Student: The target is the Tetratrico peptide repeat group 5 domain-containing protein from Bdellovibrionales.

Target sequence: MLKEKLVEAIALRKNNKPQEAETLFKELLKDYPEDAEVNYQMAWTCDFMGKESDAVPFYEKAIANGLVTDRDGAMLGLGSTFRCLGEYEKSLKVFDQALTEFPDHRSIKVFRALTLYNLGRAEESVSQLLIQLIETTSDTEIKSYDRALRFYSDKLNETWK

Starting minibinder sequence: MILSKKEQKELLPKIFQQIENYVFEQLEETGSPAGEHEYKEIRRDLEEMHKEILKKIEEMEDQ

Predicted complex (target, then binder):
């Protein structure tokens, strides 16, 4: 029952019918107001529709209620939602918490770096983005510059400290 | 290996193009429900980062 309706609502969103998905998630929340997955999917749907401030409490409830599947995605979503709302300190706190739970999560590191820039910490932001690029690229031209790119990243940090 | 000021200035646009591509790949891969305004905001921030770093390189002494 819950699982089938959840799958249906997610499919509506994926078929570009987010208002219909929202209606179904509201219905599910009447029966399952504390369910972590339903709250997560509602938050995701709010963000999809550009209702970022509405998404925040749903993300927070999903995380607080022990979301397991896609917990990293929920924390990434909440941090990015705060960033879109201009709540940069809250965004950074969420990303920092997420990295204590998912220390190797590159997407969280990437979006955390964008928040660092928004907070005026440009040197840290660029350094972190360069590190993630160097460690993940399969581009042979970028890899041939790997040593130079790491030196460049270190030099920027030294110059600004 | 120390890059010259000229080499850094030539490398920087290539780096930022790859950073932009990577950031947008991460946005798409995570399934983030980002709207069109978030894409514009990210591009704007990356362009400002690029200009800021270029200005810093211009102020460096040649080595």
């Amino acid at each position: 029952m819950l699982k089938e309706k959840l799958v249906e609502a997610i499919a509506l969103r994926k078929n570009n019918k987010p208002q219909e998905a929202e209606t179904l998630f509201k219905e599910l929340l009447k029966d399952y107001p504390e369910d972590a997955e339903v709250n997560y999917q509602m938050a995701w749907t709010c963000d999809f529709m550009g209702k970022e401030s509405d998404a925040v409490p749903f993300y927070e409830k999903a995380i607080a209620n022990g979301l397991v599947t896609d917990r990293d995605g929920a924390m990434l979503g909440l941090g990015s939602t705060f960033r879109c709302l201009g709540e940069y300190e809250k965004s950074l706190k969420v990303f920092d918490q997420a990295l204590t739970e998912f220390p190797d999560h590159r997407s969280i590191k990437v979006f955390r770096a964008l928040t660092l820039y928004n907070l005026g910490r440009a040197e840290e932001s660029v350094s972190q983005l360069l590190i993630q690029l160097i460690e993940t690229t399969s581009d042979t031209e970028i890899k041939s510059y790997d040593r130079a790119l790491r030196f460049y990243s270190d030099k920027l940090n030294e110059t600004w400290k | 290996m120390i890059l010259s000021k000229k080499e850094q200035k030539e490398l920087l646009p290539k780096i930022f193009q790859q950073i932009e591509n990577y950031v947008f790949e991460q946005l798409e891969e995570t399934g983030s429900p980002a709207g069109e305004h978030e894409y514009k905001e990210i591009r704007r921030d990356l362009e400002e980062m690029h200009k800021e770093i270029l200005k810093k390189i211009e102020e460096m002494e040649d080595q």

All structures and binding effects here are computed predictions, not experimental measurements.

How do the binder substitutions I2Y, T30M and M49W alter recognition of the target?

Tutor: Predicted recognition worsens, so the starting design remains the running best. Its Met49 lies against the target's Tyr117, Val126 and Leu129, its Thr30 meets target Leu76, and its Ile2 grazes target Phe151. The mutant cannot be placed reliably. Tryptophan may be too bulky at 49, but its effect is not isolated.

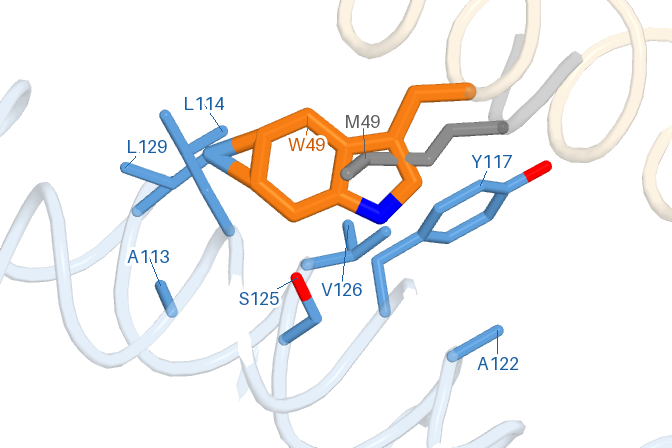
M49W near target Tyr117, Val126 and Leu129, with the old side chain gray, the new one orange and target residues blue. Only one of the repeated predictions is pictured each time, with dashes for its possible hydrogen bonds; some don't hold up in repeat predictions, and the text doesn't count them.

Student: Does the D45L, K56A, I57F mutant outperform the running best?

Tutor: No, it is predicted to underperform. Binder Asp45 forms a salt bridge with target Arg83 and a hydrogen bond to Asn118. Leucine can make neither, a plausible cost, and keeps only the packing against target Tyr117. Binder Ala56 also loses target Trp160, while Phe57 meets target Tyr152 as isoleucine does.

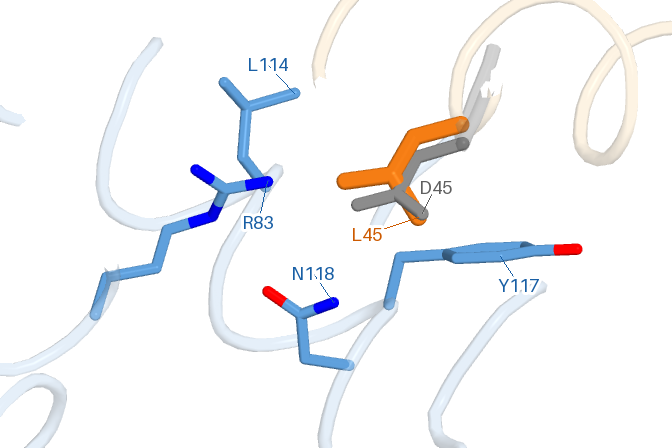
D45L with target Arg83, Tyr117 and Asn118.

Student: Gain, loss or no change from L11K and K56H?

Tutor: Essentially no change in predicted binding, so neither is kept. Binder Lys11 retains target Tyr145 but loses Leu149. Binder His56 stays against target Trp160 and adds hydrogen bonds to the backbone there and at Thr159. These effects may cancel.

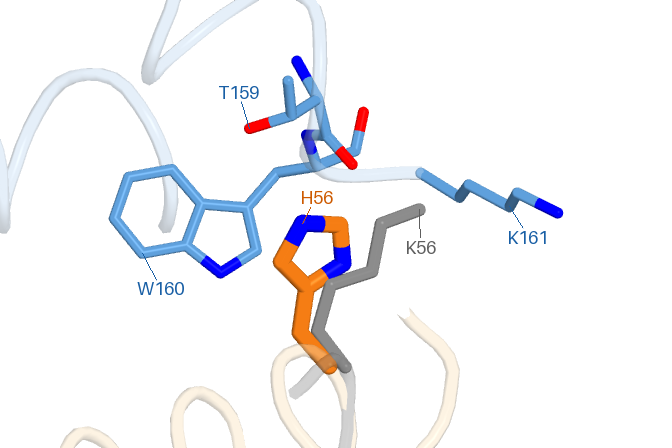
K56H with target Thr159 and Trp160.

Student: Do Q26N and L46F reduce the binder's affinity?

Tutor: Yes, they reduce predicted affinity. Binder Gln26 hydrogen-bonds to target Ser107 and rests on Phe111, while binder Leu46 only brushes target Leu114 and Leu129. The mutant has no dependable modelled position. The shorter asparagine may fail to reach, or phenylalanine may crowd its surroundings.

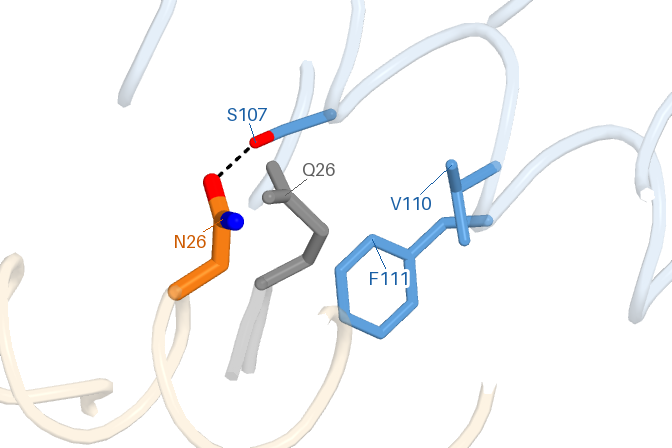
Q26N with target Ser107, Val110 and Phe111.

Student: In which direction do L11Q, D45L and K56R push binding?

Tutor: Downward, in the prediction. Binder Leu45 touches target Leu114 and Tyr117 but again gives up the polar bonds to Arg83 and Asn118. Binder Gln11 loses target Leu149, and Arg56 keeps target Trp160. Both D45L mutants fare worse, suggesting that hydrophobic contact is a poor replacement for the carboxylate.

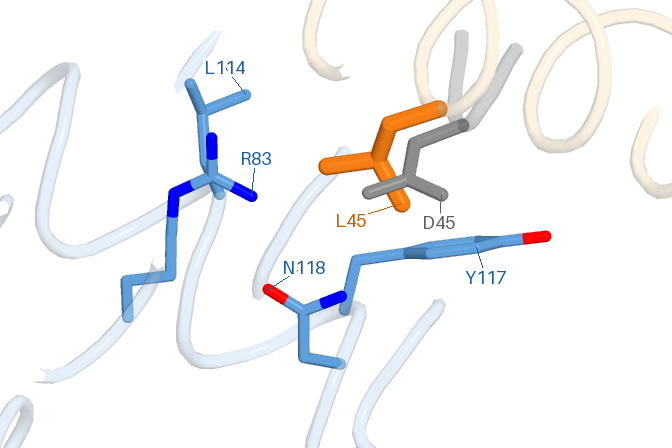
D45L with target Arg83, Leu114, Tyr117 and Asn118.

Student: What do S32A, M49E and K56H do to recognition?

Tutor: Predicted recognition worsens sharply, and no trustworthy complex emerges. Binder Ser32 only skims target Trp44, and K56H appears in an earlier neutral mutant. Suspicion therefore falls on M49E, which would put a charge where methionine lies against the target's hydrophobic Val126 and Leu129.

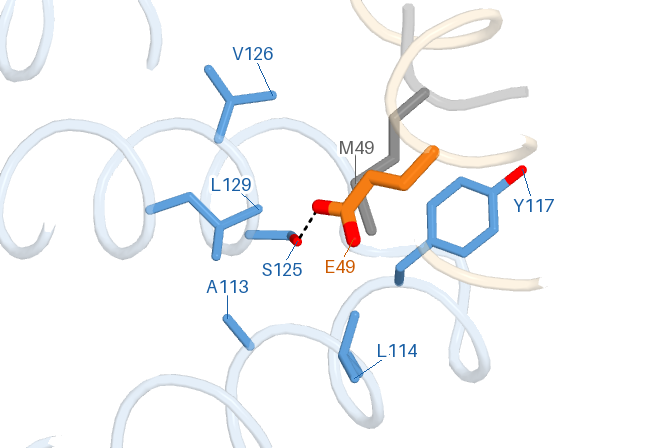
M49E with target Tyr117, Val126 and Leu129.

Student: Does the S32L, E41N, K56Y mutant bind better than the running best?

Tutor: Yes, it is predicted to, and all three substitutions carry forward. Binder Leu32 reaches target Trp44, Leu76 and Phe111, a hydrophobic patch that serine hardly uses. Binder Tyr56 trades target Trp160 for packing and a hydrogen bond with Thr159. Binder Asn41 loses a faint contact with target Arg83, which now pairs with binder Glu38, and binder Glu52 bonds to target Tyr117. No single substitution can take the credit.

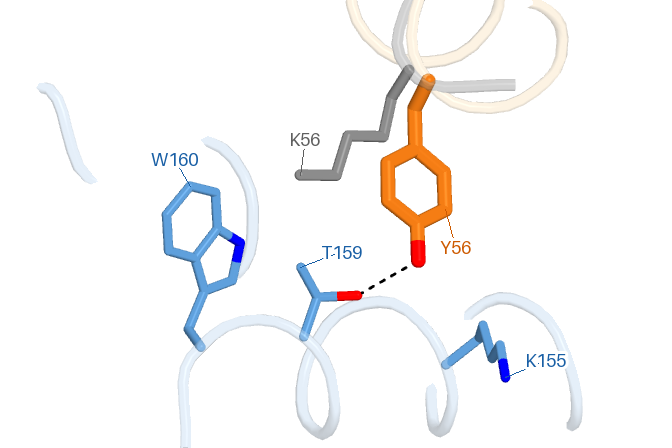
K56Y with target Lys155, Thr159 and Trp160.

Student: Do Y22L and M49L bring a gain, a loss or no change?

Tutor: A predicted gain, and both join the running best. Binder Leu22 keeps tyrosine's contacts with target Val110, Gln132 and Thr136 and adds Leu133. Binder Leu49 holds target Tyr117 and Val126, exchanging Leu129 for Ala122. Binder Gln18 also gains a hydrogen bond to target Asp139. Leucine may fit these helical surfaces more neatly at either position or both.

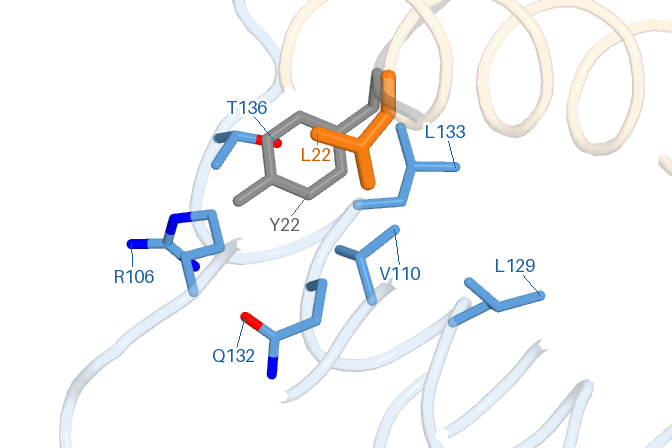
Y22L with target Val110, Gln132, Leu133 and Thr136.

Student: Do Q18R, Q26H and M60L lower affinity?

Tutor: Yes, computed affinity falls greatly. Binder Arg18 forms a salt bridge with target Asp139 but loses the hydrogen bond to Thr137. Binder His26 still bonds to target Ser107, yet loses that residue's backbone and Phe111. Binder Leu60 drops a marginal contact, and Leu22 leaves target Thr136. The new charge pair apparently cannot make up for these losses.

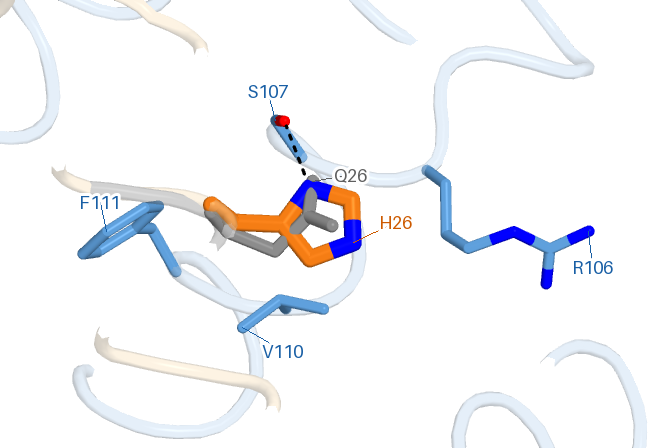
Q26H with target Arg106, Ser107, Val110 and Phe111.

Student: Which way do L27V and Y56K move binding?

Tutor: Nowhere much; predicted binding stays put, as does the running best. Binder Val27 still meets target Phe111. Binder Lys56 leaves target Leu156 and Thr159 for a salt bridge with Glu123, which may compensate. Tyrosine thus seems dispensable at 56.

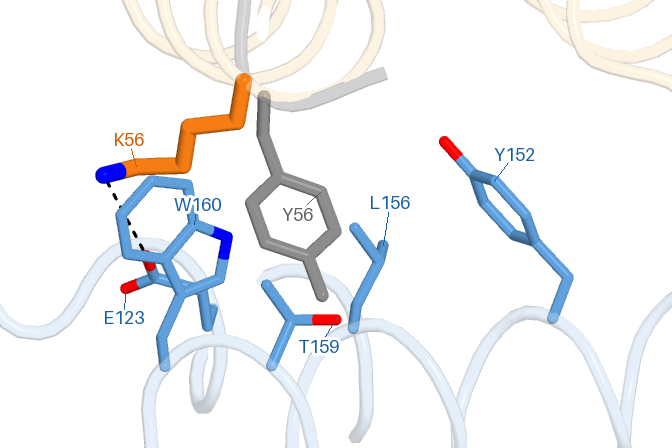
Y56K with target Glu123, Leu156 and Thr159.

Student: How does recognition respond to L11V, I15M and I19R?

Tutor: It is predicted to worsen greatly. Binder Ile19 sits on target Leu129, whereas arginine only grazes Leu133. Binder Val11 keeps target Tyr145, and Met15 spreads from target Leu130 to Leu133, Ile134 and Ile142, but contacts near the binder's N-terminus disappear. A charge facing this hydrophobic surface is a likely cause, though not an isolated one.

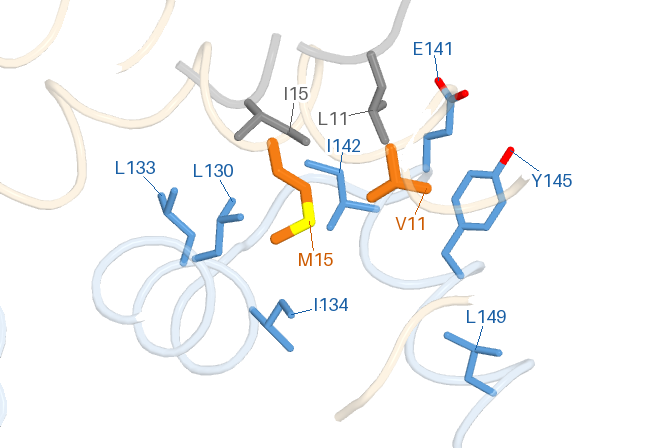
I15M and L11V with target Leu130, Leu133, Ile142 and Tyr145.

Student: Does the F16I, D45E, M60S mutant outperform the running best?

Tutor: No, it underperforms by a wide margin in the prediction. Binder Glu45 preserves aspartate's contacts with target Arg83, Tyr117 and Asn118, and binder positions 16 and 60 lose only glancing ones. These local changes do not explain the drop. Elsewhere, binder Gln26 leaves target Phe111 and binder Ile42 leaves target Leu114, so the helices may sit differently.

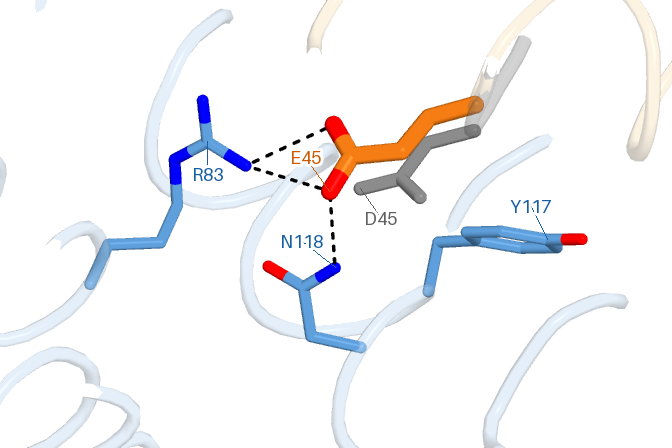
D45E with target Arg83, Tyr117 and Asn118.

Student: Gain, loss or no change from L49F and Y56R?

Tutor: A large predicted loss. Binder Phe49 keeps leucine's partners and adds target Ser125 and Leu129, while binder Arg56 swaps target Leu156 and Thr159 for a salt bridge with Glu123. Lysine makes a similar swap in a neutral mutant, so the ring at 49 is the likelier problem. It may shift the binder, whose Gln26 again loses target Phe111.

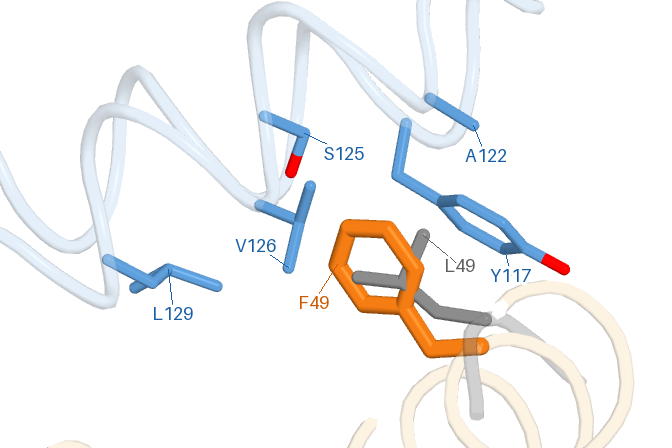
L49F with target Tyr117, Ala122, Ser125, Val126 and Leu129.

Student: Do N41D and M60Q reduce affinity?

Tutor: No, they leave expected affinity about as it is, and neither is kept. Binder position 41 has no lasting target contact with either side chain. Binder Gln60 brushes target Tyr152, as methionine does, and also Lys155. Both positions look peripheral.

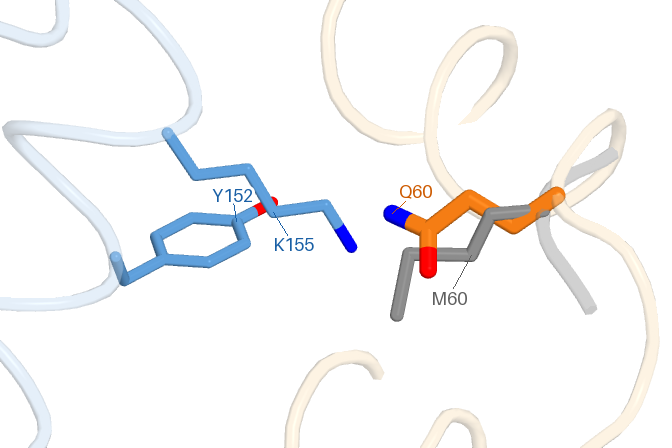
M60Q with target Tyr152 and Lys155.

Student: In which direction do L27F and L49V push binding?

Tutor: Steeply downward, as modelled. Binder Val49 keeps target Tyr117 but loses Ala122 and Val126, suggesting it is too short. Binder Phe27 meets target Phe111 as leucine does, but binder Gln26 loses that ring, and binder Gln8 loses target Tyr152. Either substitution could contribute.

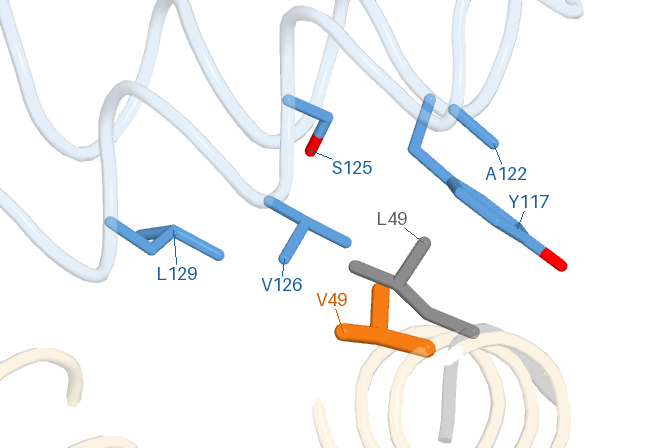
L49V with target Tyr117, Ala122 and Val126.

Student: How do Q8L, Q18E and Q63N alter recognition?

Tutor: Predicted recognition is about unchanged, and the running best stays. Binder Leu8 rests on target Tyr152 without glutamine's hydrogen bond. Binder Glu18 keeps target Leu133 and Ile142 but loses the bonds to Thr137 and Asp139, and sits near the latter's like charge. Binder position 63 stays free. New packing of binder Leu11 on target Glu141 and binder Met60 on target Tyr152 may offset the costs.

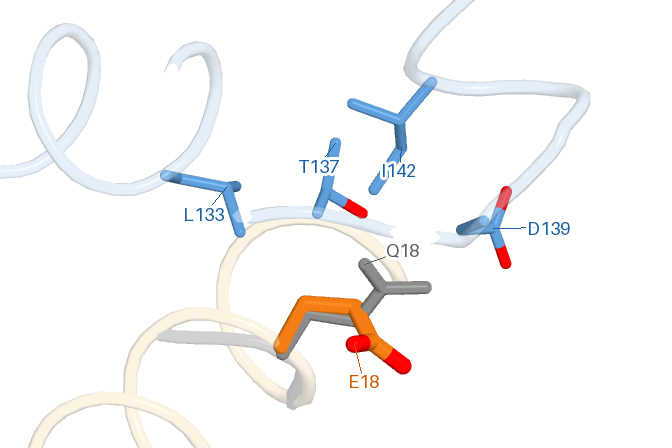
Q18E with target Leu133, Thr137, Asp139 and Ile142.

Student: Does the F16I, Q18V mutant outperform the running best?

Tutor: No, its predicted binding is far weaker. Binder Val18 keeps target Leu133 and Ile142 and loses the bonds to Thr137 and Asp139, but the neutral Glu18 mutant loses them too. F16I removes only a light touch on target Val126, yet both mutants carrying it fare far worse and separate binder Gln26 from target Phe111. Binder Phe16 may help position the helices.

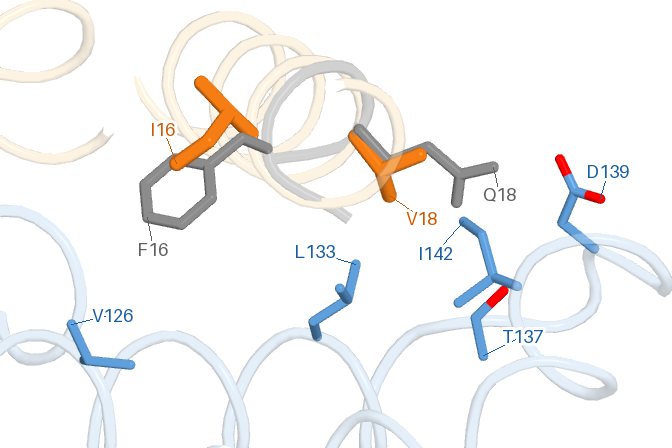
Q18V and F16I with target Val126, Leu133, Thr137, Asp139 and Ile142.

Student: Which design is best overall?

Tutor: The one carrying Y22L, S32L, E41N, M49L and K56Y. It is predicted to bind far better than the start, with a confidently modelled interface.

Final sequence: MILSKKEQKELLPKIFQQIENLVFEQLEETGLPAGEHEYKNIRRDLEELHKEILKYIEEMEDQ

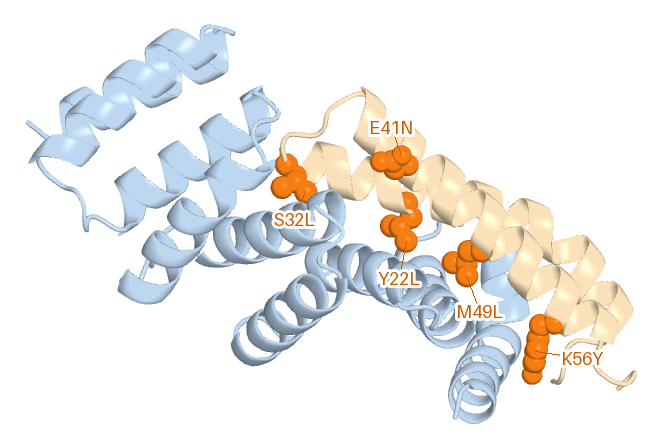
The whole final complex, with the target pale blue, the binder pale orange and side chains that differ from the start as orange spheres.

Student: What does this target want from a binder?

Tutor: The predictions favor well-fitted hydrophobic side chains. On the binder's first helix, Ile15, Ile19 and Leu22 cover target Leu130, Leu129 and Leu133. In the binder's loop, Leu32 and Pro33 cover target Trp44. On its second helix, Leu49 fits against target Tyr117, Ala122 and Val126.

They also favor particular polar partners: binder Gln26 against target Ser107 and Phe111, and binder Asp45 against target Arg83 and Asn118. Binder Gln18 and Tyr56 add hydrogen bonds, although mutants with glutamate at 18 or lysine at 56 fare about as well.

They argue against charge at binder positions 19 and 49, aromatic rings or valine at 49, and the replacements tried for Phe16, Gln26 and Asp45, even conservative ones. Because every mutant combines substitutions, each preference remains an inference.